Biochemist: A binder for UPF0235 protein OCAR_4310/OCA5_c02140 faces a site where helices rich in leucine and alanine meet strands and loops bearing charged residues. How does a nanobody cover the greasy parts without stranding polar groups away from water?

The target sequence is: MTDPWRYATHGVMVAVRVTPRGGRDAVDGIEMLANGKSVVKVRVRVAAEGGEANRAVTELFAGLLRVPKSKVKVASGVTSRIKQIAIEGDPKQLGEALKAATSIES

The starting nanobody is: EVQLVESGGGLVQAGGSLRLSCAASGSKFSIPVLRWYRQAPGKQRELVASIVLGSTTRYVDSVKGRFTISRDNAENTLYLQMNSLKPEDTAVYYCWDPGGAGNLNQYWGQGTQVTVSS

Structure prediction before any mutation:
């Protein structure tokens, strides 16, 4: 229904659900939460807690969008499985890259 | 920059199999999203399969159970294993790279012809 990211002046903010210990890093698509909001579903190989999960998520998105790691940060949800990931860059270019990575049909 | 070259097409009888390959060059880094498209004569190009990060795969209904998309995680090489081929699978098959945030140019290969005879 709605995209799990929003546009800002200098980038995008992406709502993400992180599943730890998923065997491999993966992007599983978009999920609608019970509150009607959407998230990008991701899996990481590491445990959900501590800096490892946050680092794994930021590295995953940096690679996915082909932007430097320094441009990707966990903006909120540092200890939560639902995180807000801030990505610096051209909002339009980032939005198109996110659509390509999360949707097979658009 | 990035160049995609498809191979593995040919003429095959219905029920047969082919394995398509797509080699990417001009990039030392992994391409995170890759897709196969096909275009039959007189029709629009249509999505066949998609793979994200070498793990998440999706297929159009008409090829589910018959086609398998895969890639080498360490390499920019994309594959499409096509089994139980039907005449309606006849098309030019293309691989596709959507590009990244810093490079919005989408990259297409030249295509490889697949012809399935009845």
């Amino acid at each position: 229904m709605t995209d799990p990211w929003r546009y800002a002046t200098h980038g995008v903010m992406v709502a993400v659900r992180v599943t730890p210990r998923g065997g491999r890093d993966a992007v599983d698509g978009i999920e609608m939460l019970a509150n009607g909001k959407s998230v990008v579903k991701v899996r990481v190989r590491v445990a959900a807690e501590g800096g490892e999960a946050n680092r794994a998520v930021t590295e995953l998105f940096a690679g996915l969008l082909r932007v430097p790691k320094s441009k990707v940060k966990v903006a909120s949800g540092v200890t939560s499985r639902i995180k807000q990931i801030a990505i610096e860059g051209d909002p339009k270019q980032l939005g198109e890259a996110l659509k390509a990575a999360t949707s097979i049909e658009s | 920059e990035v160049q995609l070259v498809e191979s593995g097409g040919g003429l095959v009888q219905a029920g047969g199999s082919l394995r398509l390959s797509c080699a990417a060059s001009g990039s030392k880094f992994s391409i995170p999203v890759l897709r196969w498209y096909r275009q039959a004569p007189g029709k629009q190009r249509e999505l066949v399969a998609s793979i994200v990060l070498g793990s998440t795969t999706r297929y159009v209904d008409s090829v589910k159970g018959r086609f398998t998309i895969s890639r080498d995680n360490a390499e920019n090489t994309l594959y499409l294993q096509m089994n139980s081929l039907k005449p309606e699978d006849t098309a030019v098959y293309y691989c596709w790279d959507p590009g990244g945030a810093g490079n919005l140019n989408q990259y297409w290969g030249q295509g490889t012809q697949v012809t399935v005879s009845s």

Structural biologist: We can compare substitutions round by round against the running best, initially this starting design, which has no reliably modelled pose. Every structure and every shift in binding is a computed prediction, unconfirmed by measurement. Numbering is sequential along each chain, with no antibody scheme.

Biochemist: Round 1 makes G54F and R58K in the binder's CDR2. What happens?

Structural biologist: Without a pose, neither original residue has a known partner. The pair is computed to be unfavorable. Adding an aromatic ring and trading one cation for another leaves the placement uncertain.

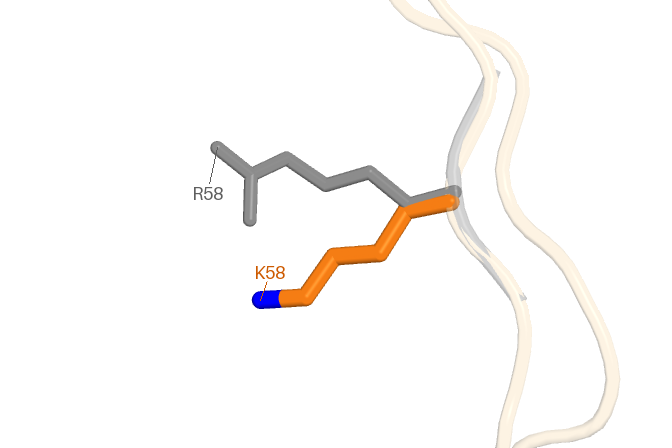
R58K in an overlay, with no target residue near enough to draw; close-ups show old side chains in gray, new ones in orange and target residues in blue. Each close-up shows one of several predicted models, with close polar atoms joined by dashes; some don't hold up in repeat predictions, and the text doesn't count them.

Biochemist: Round 2 combines G54F with G99L in CDR3.

Structural biologist: Neither glycine has defined contacts. Predicted binding is weaker, and these larger hydrophobic side chains yield no dependable pose either.

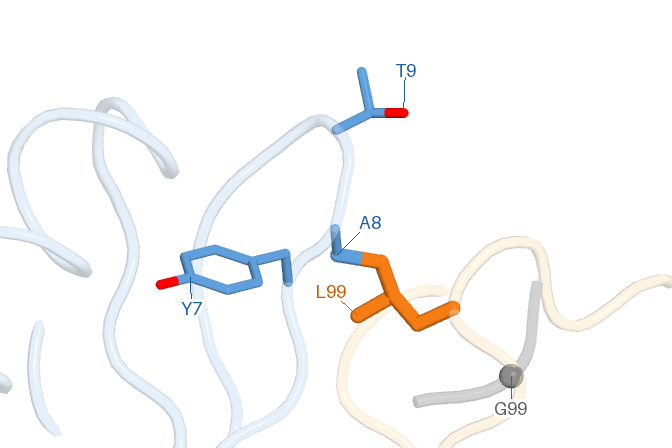
G99L in an overlay, with target Y7, A8 and T9.

Biochemist: What about G99L with G102S in round 3?

Structural biologist: These CDR3 glycines also lack assigned partners. The variant is inferior by the score. Replacing them should restrict the loop, but no trustworthy complex emerges to show whether that matters.

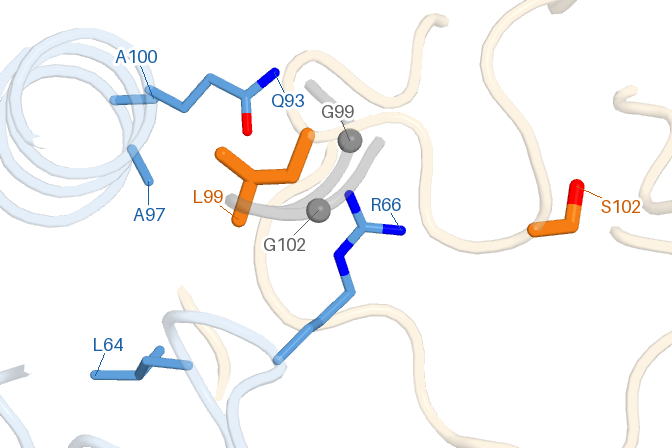
G99L and G102S, with target L64, R66, Q93, A97 and A100.

Biochemist: Round 4 introduces two aromatics, R58Y and G100F.

Structural biologist: What the binder's R58 and G100 touch is unknown. The change is computed to be unfavorable, and neither ring can be placed with confidence.

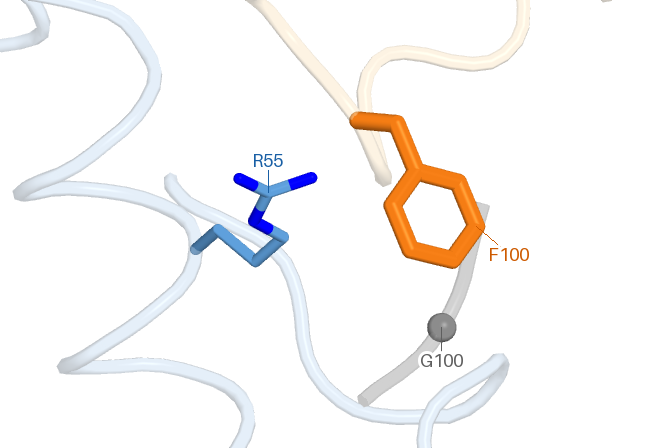
G100F in an overlay, with target R55.

Biochemist: And S55L with G102H in round 5?

Structural biologist: They replace small CDR2 and CDR3 residues with no established contacts. Predicted binding comes out weaker, and the docking remains unresolved.

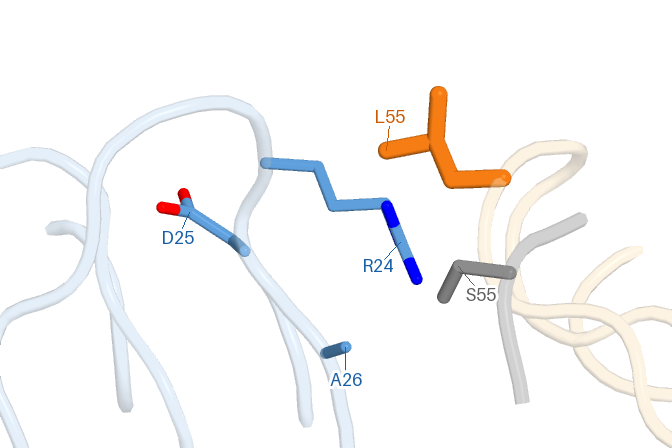
S55L, with target R24, D25 and A26.

Biochemist: Round 6 pairs P32L in CDR1 with L104I in CDR3.

Structural biologist: Neither the proline nor the leucine has an identifiable partner. By the score this variant is inferior, with no credible pose to explain why.

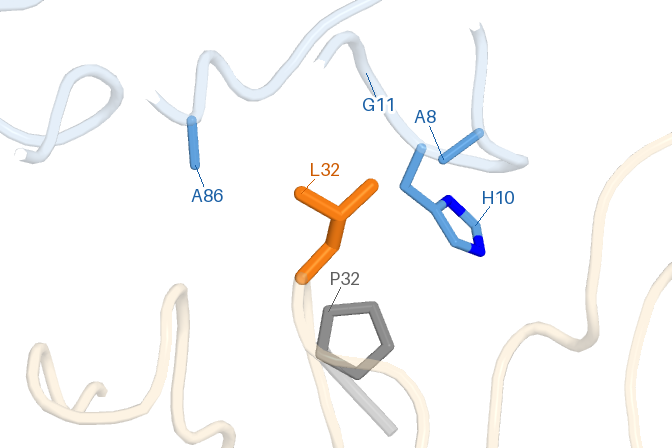
P32L in an overlay, with target A8, H10, G11 and A86.

Biochemist: Round 7 makes Y59F and G100K.

Structural biologist: That removes a CDR2 hydroxyl and adds a CDR3 charge, at positions without known contacts. It is computed to be unfavorable. The orientation stays uncertain, and the starting design remains the running best.

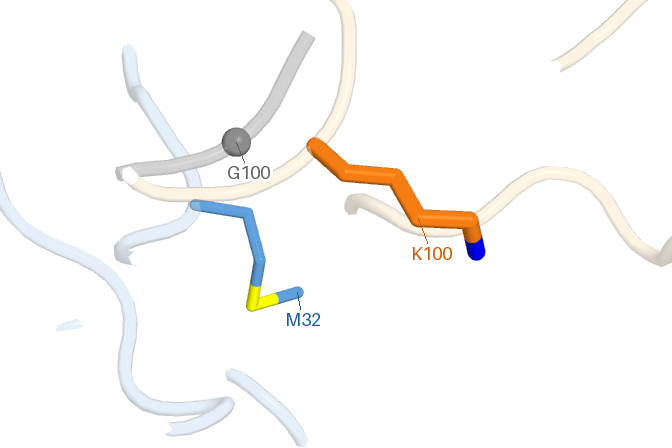
G100K in an overlay, with target M32.

Biochemist: How do V33I in CDR1 and S55A in CDR2 fare in round 8?

Structural biologist: The valine and serine have no assigned contacts. Predicted binding is stronger, and both substitutions enter the running best. A pose now appears, with binder I33 against the target's helical L64, A100 and A101, and binder A55 against target R24. Isoleucine's extra carbon may fill out a nonpolar contact, though the credit cannot be divided between the two.

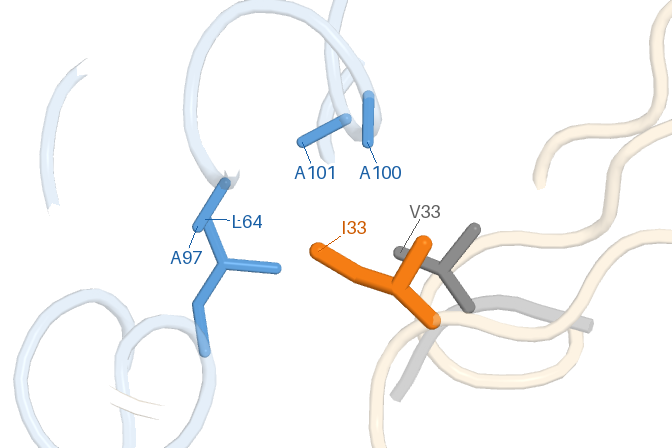
V33I, with target L64, A97, A100 and A101.

Biochemist: Round 9 applies G54F and L104G to that design.

Structural biologist: Binder G54 grazes target R24, and binder L104 grazes target Q93. The pair is computed to be strongly unfavorable, and the pose becomes unreliable. Phenylalanine might crowd R24, or removing the leucine might loosen CDR3.

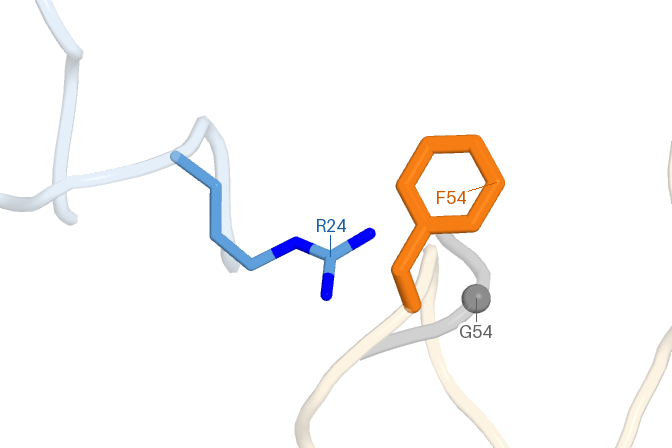
G54F in an overlay, with target R24.

Biochemist: Round 10 takes G54F with K28I in CDR1.

Structural biologist: Binder K28 has no persistent contact, while G54 lightly touches target R24. Predicted binding is much weaker, and the placement is again lost. G54F is the shared suspect, perhaps because the loop needs glycine's small size or backbone freedom, but it never appears alone.

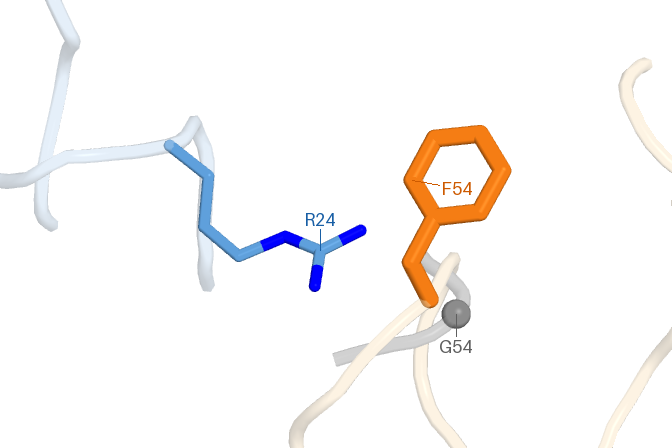
G54F overlaid, beside target R24.

Biochemist: Round 11 is P32A by itself.

Structural biologist: The binder's proline rests against target G63, L64 and R66, where a helix ends. Alanine is far inferior by the score and leaves no convincing pose. The ring probably supplies both a nonpolar surface and a backbone restraint that shapes CDR1.

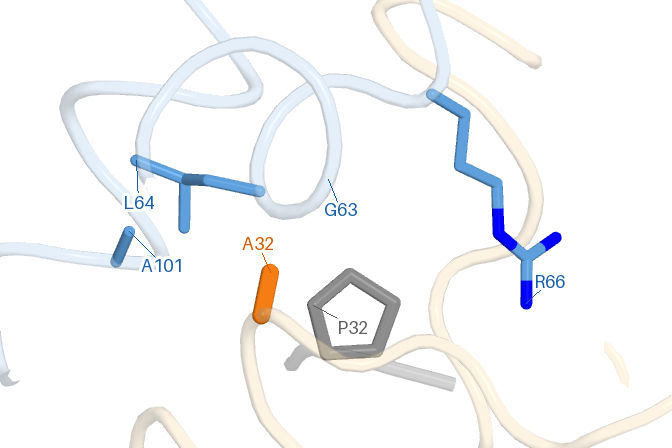
P32A, with target G63, L64, R66 and A101.

Biochemist: Round 12 brings S30P in CDR1 and A101S in CDR3.

Structural biologist: Binder S30 has no lasting contact. Binder A101 makes a backbone-to-backbone hydrogen bond with target L65 and packs against target L94. The pair is computed to be favorable and joins the running best. Yet P30 stays off the target, and S101 only brushes target L65 and R66, so the contacts do not explain the gain. Proline might help by stiffening CDR1.

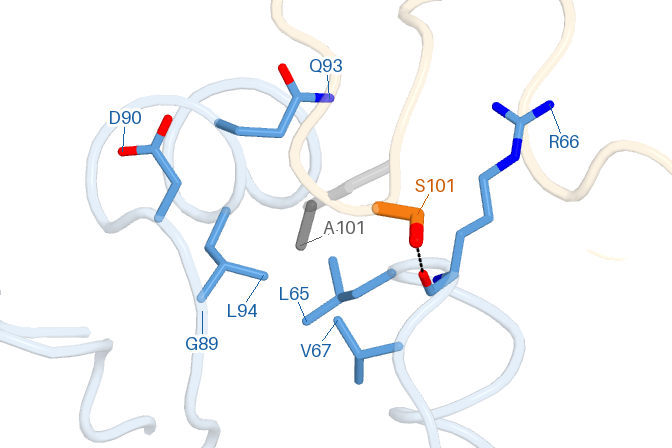
A101S, with target L65, R66, Q93 and L94.

Biochemist: What do I33P and R58S do in round 13?

Structural biologist: Binder I33 lies on target L64, A97, A100 and A101. Binder R58 hydrogen-bonds to the backbone of target D28 and A101 and leans on target I104. Predicted binding is far weaker, with no reliable pose. Proline may distort the backbone and cover less of the patch, while serine is probably too short for arginine's hydrogen bonds. Either could be responsible.

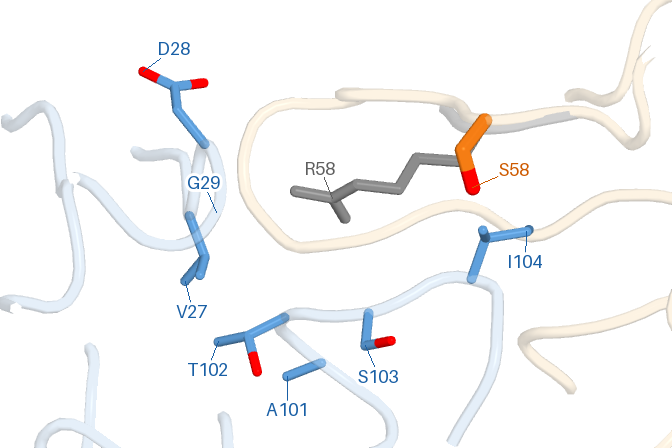
R58S in an overlay, with target D28, A101 and I104.

Biochemist: Round 14 combines P32A and R58K.

Structural biologist: Binder P32 contacts target L64 and R66, and R58 has the partners just described. The variant is greatly inferior by the score and has no secure placement. Lysine keeps the charge without arginine's branched set of donors, but P32A was already costly alone, so this says little about position 58.

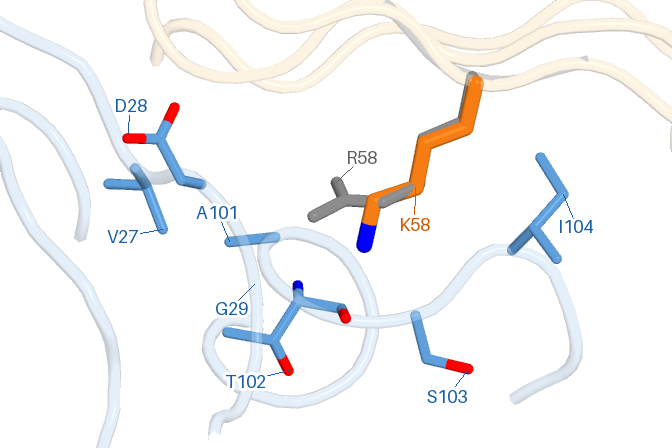
R58K in an overlay, with target D28, A101 and I104.

Biochemist: Round 15 makes V52S in CDR2 and L104P in CDR3.

Structural biologist: Binder V52 packs against target V27 and A101, and binder L104 against target Q93. This is computed to be highly unfavorable, and the pose is no longer dependable. A hydroxyl may suit that nonpolar spot poorly, or proline may bend CDR3 awkwardly.

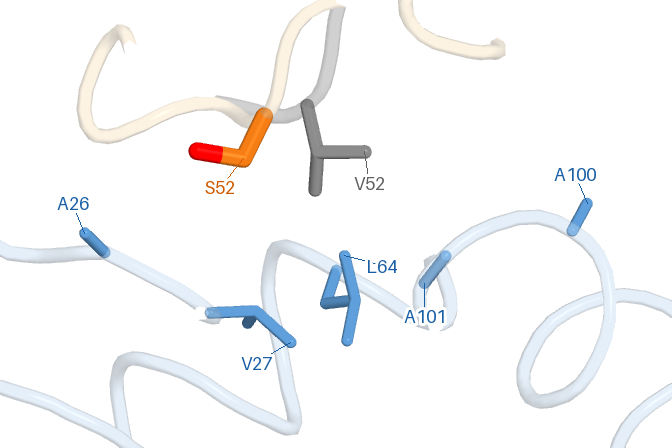
V52S in an overlay, with target V27, L64 and A101.

Biochemist: And G99L with N103S in round 16?

Structural biologist: Binder G99 and N103 form backbone hydrogen bonds to target R66 and Q93, respectively. Predicted binding becomes much weaker. L99 does reach target A97, but S103 has no steady partner, and binder W96 and L104 lose their packing on target A100 and Q93. CDR3 seems to shift, giving up polar anchors and existing packing for a poor return.

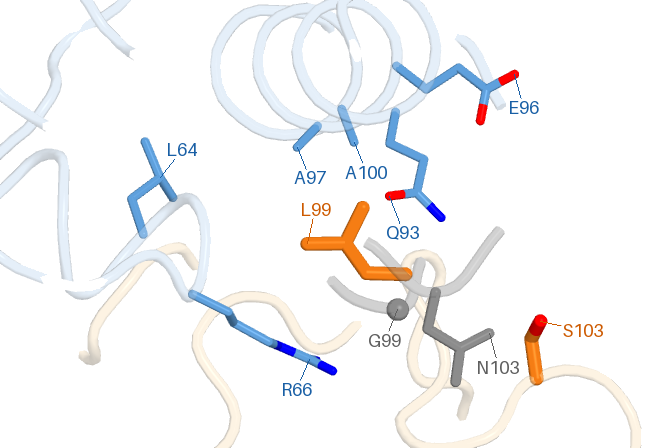
G99L and N103S, with target R66, Q93, A97 and A100.

Biochemist: Round 17 pairs T56P in CDR2 with L104G.

Structural biologist: Binder T56 packs on target V27 and hydrogen-bonds to its backbone, and binder L104 rests on target Q93. The variant is superior by the score and becomes the running best. P56 has no stable contact, and G104 just skims target D90 and Q93. Binder L53 loses its packing on target L60 and L64, as does A55 on target R24. However, binder P98 gains a backbone hydrogen bond to target Q93 and packs on target A97, so the loops may be settling into a better fit. Evidently L104G is tolerated here, which adds to the suspicion on G54F in round 9.

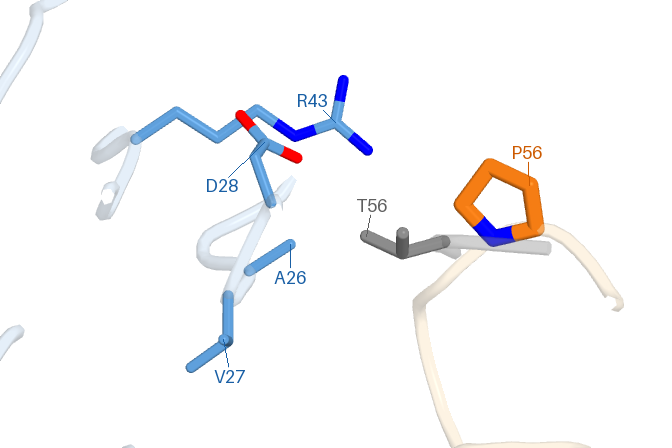
T56P, with target A26, V27, D28 and R43.

Biochemist: Round 18 is L53R alone, in CDR2.

Structural biologist: The binder's leucine now makes only glancing contact with target L64. Arginine is computed to be favorable and is kept. It touches target G63 and L64 only lightly, so contacts offer little explanation. A charged side chain may simply suit a position that seems largely exposed to water.

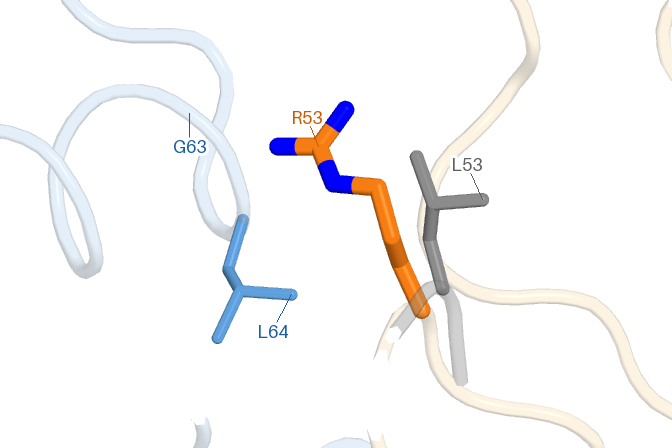
L53R, with target G63 and L64.

Biochemist: Which design comes out best overall?

Structural biologist: The one carrying S30P, V33I, L53R, S55A, T56P, A101S and L104G. Its predicted binding is far stronger than the start's, and its modelled interface is confident.

Its sequence is: EVQLVESGGGLVQAGGSLRLSCAASGSKFPIPILRWYRQAPGKQRELVASIVRGAPTRYVDSVKGRFTISRDNAENTLYLQMNSLKPEDTAVYYCWDPGGSGNGNQYWGQGTQVTVSS

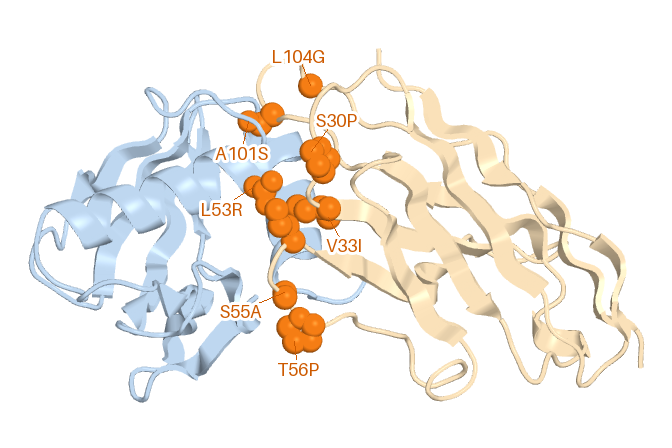
The whole final complex, with the target pale blue, the binder pale orange and side chains that differ from the start as orange spheres.

Biochemist: So what does this target want from a binder?

Structural biologist: The predictions favor nonpolar cover for its helical patch. Target A100 and A101 offer only methyl groups, so the binder supplies the bulk: I33 covers both, V52 meets A101, and W96 and R35 pack on A100. Binder P32, the residue whose importance is best isolated, fits against target L64 and R66, and a small serine at binder 101 rests on target L94.

Around that patch, they favor polar anchors. Binder D97 forms a salt bridge with target R66, G54 makes a backbone hydrogen bond to target R24, and P98 makes one to target Q93 while packing on target A97. At the binder's margins, arginine is preferred to leucine at 53, and prolines at 30 and 56 are accepted.

The clearest thing to avoid is trimming binder P32 to alanine. The predictions also disfavor bulky replacements for binder G54 and G99, proline at 33, serine at 52 and replacing R58, although those come only from paired substitutions, and R58 is not among the final design's contacts.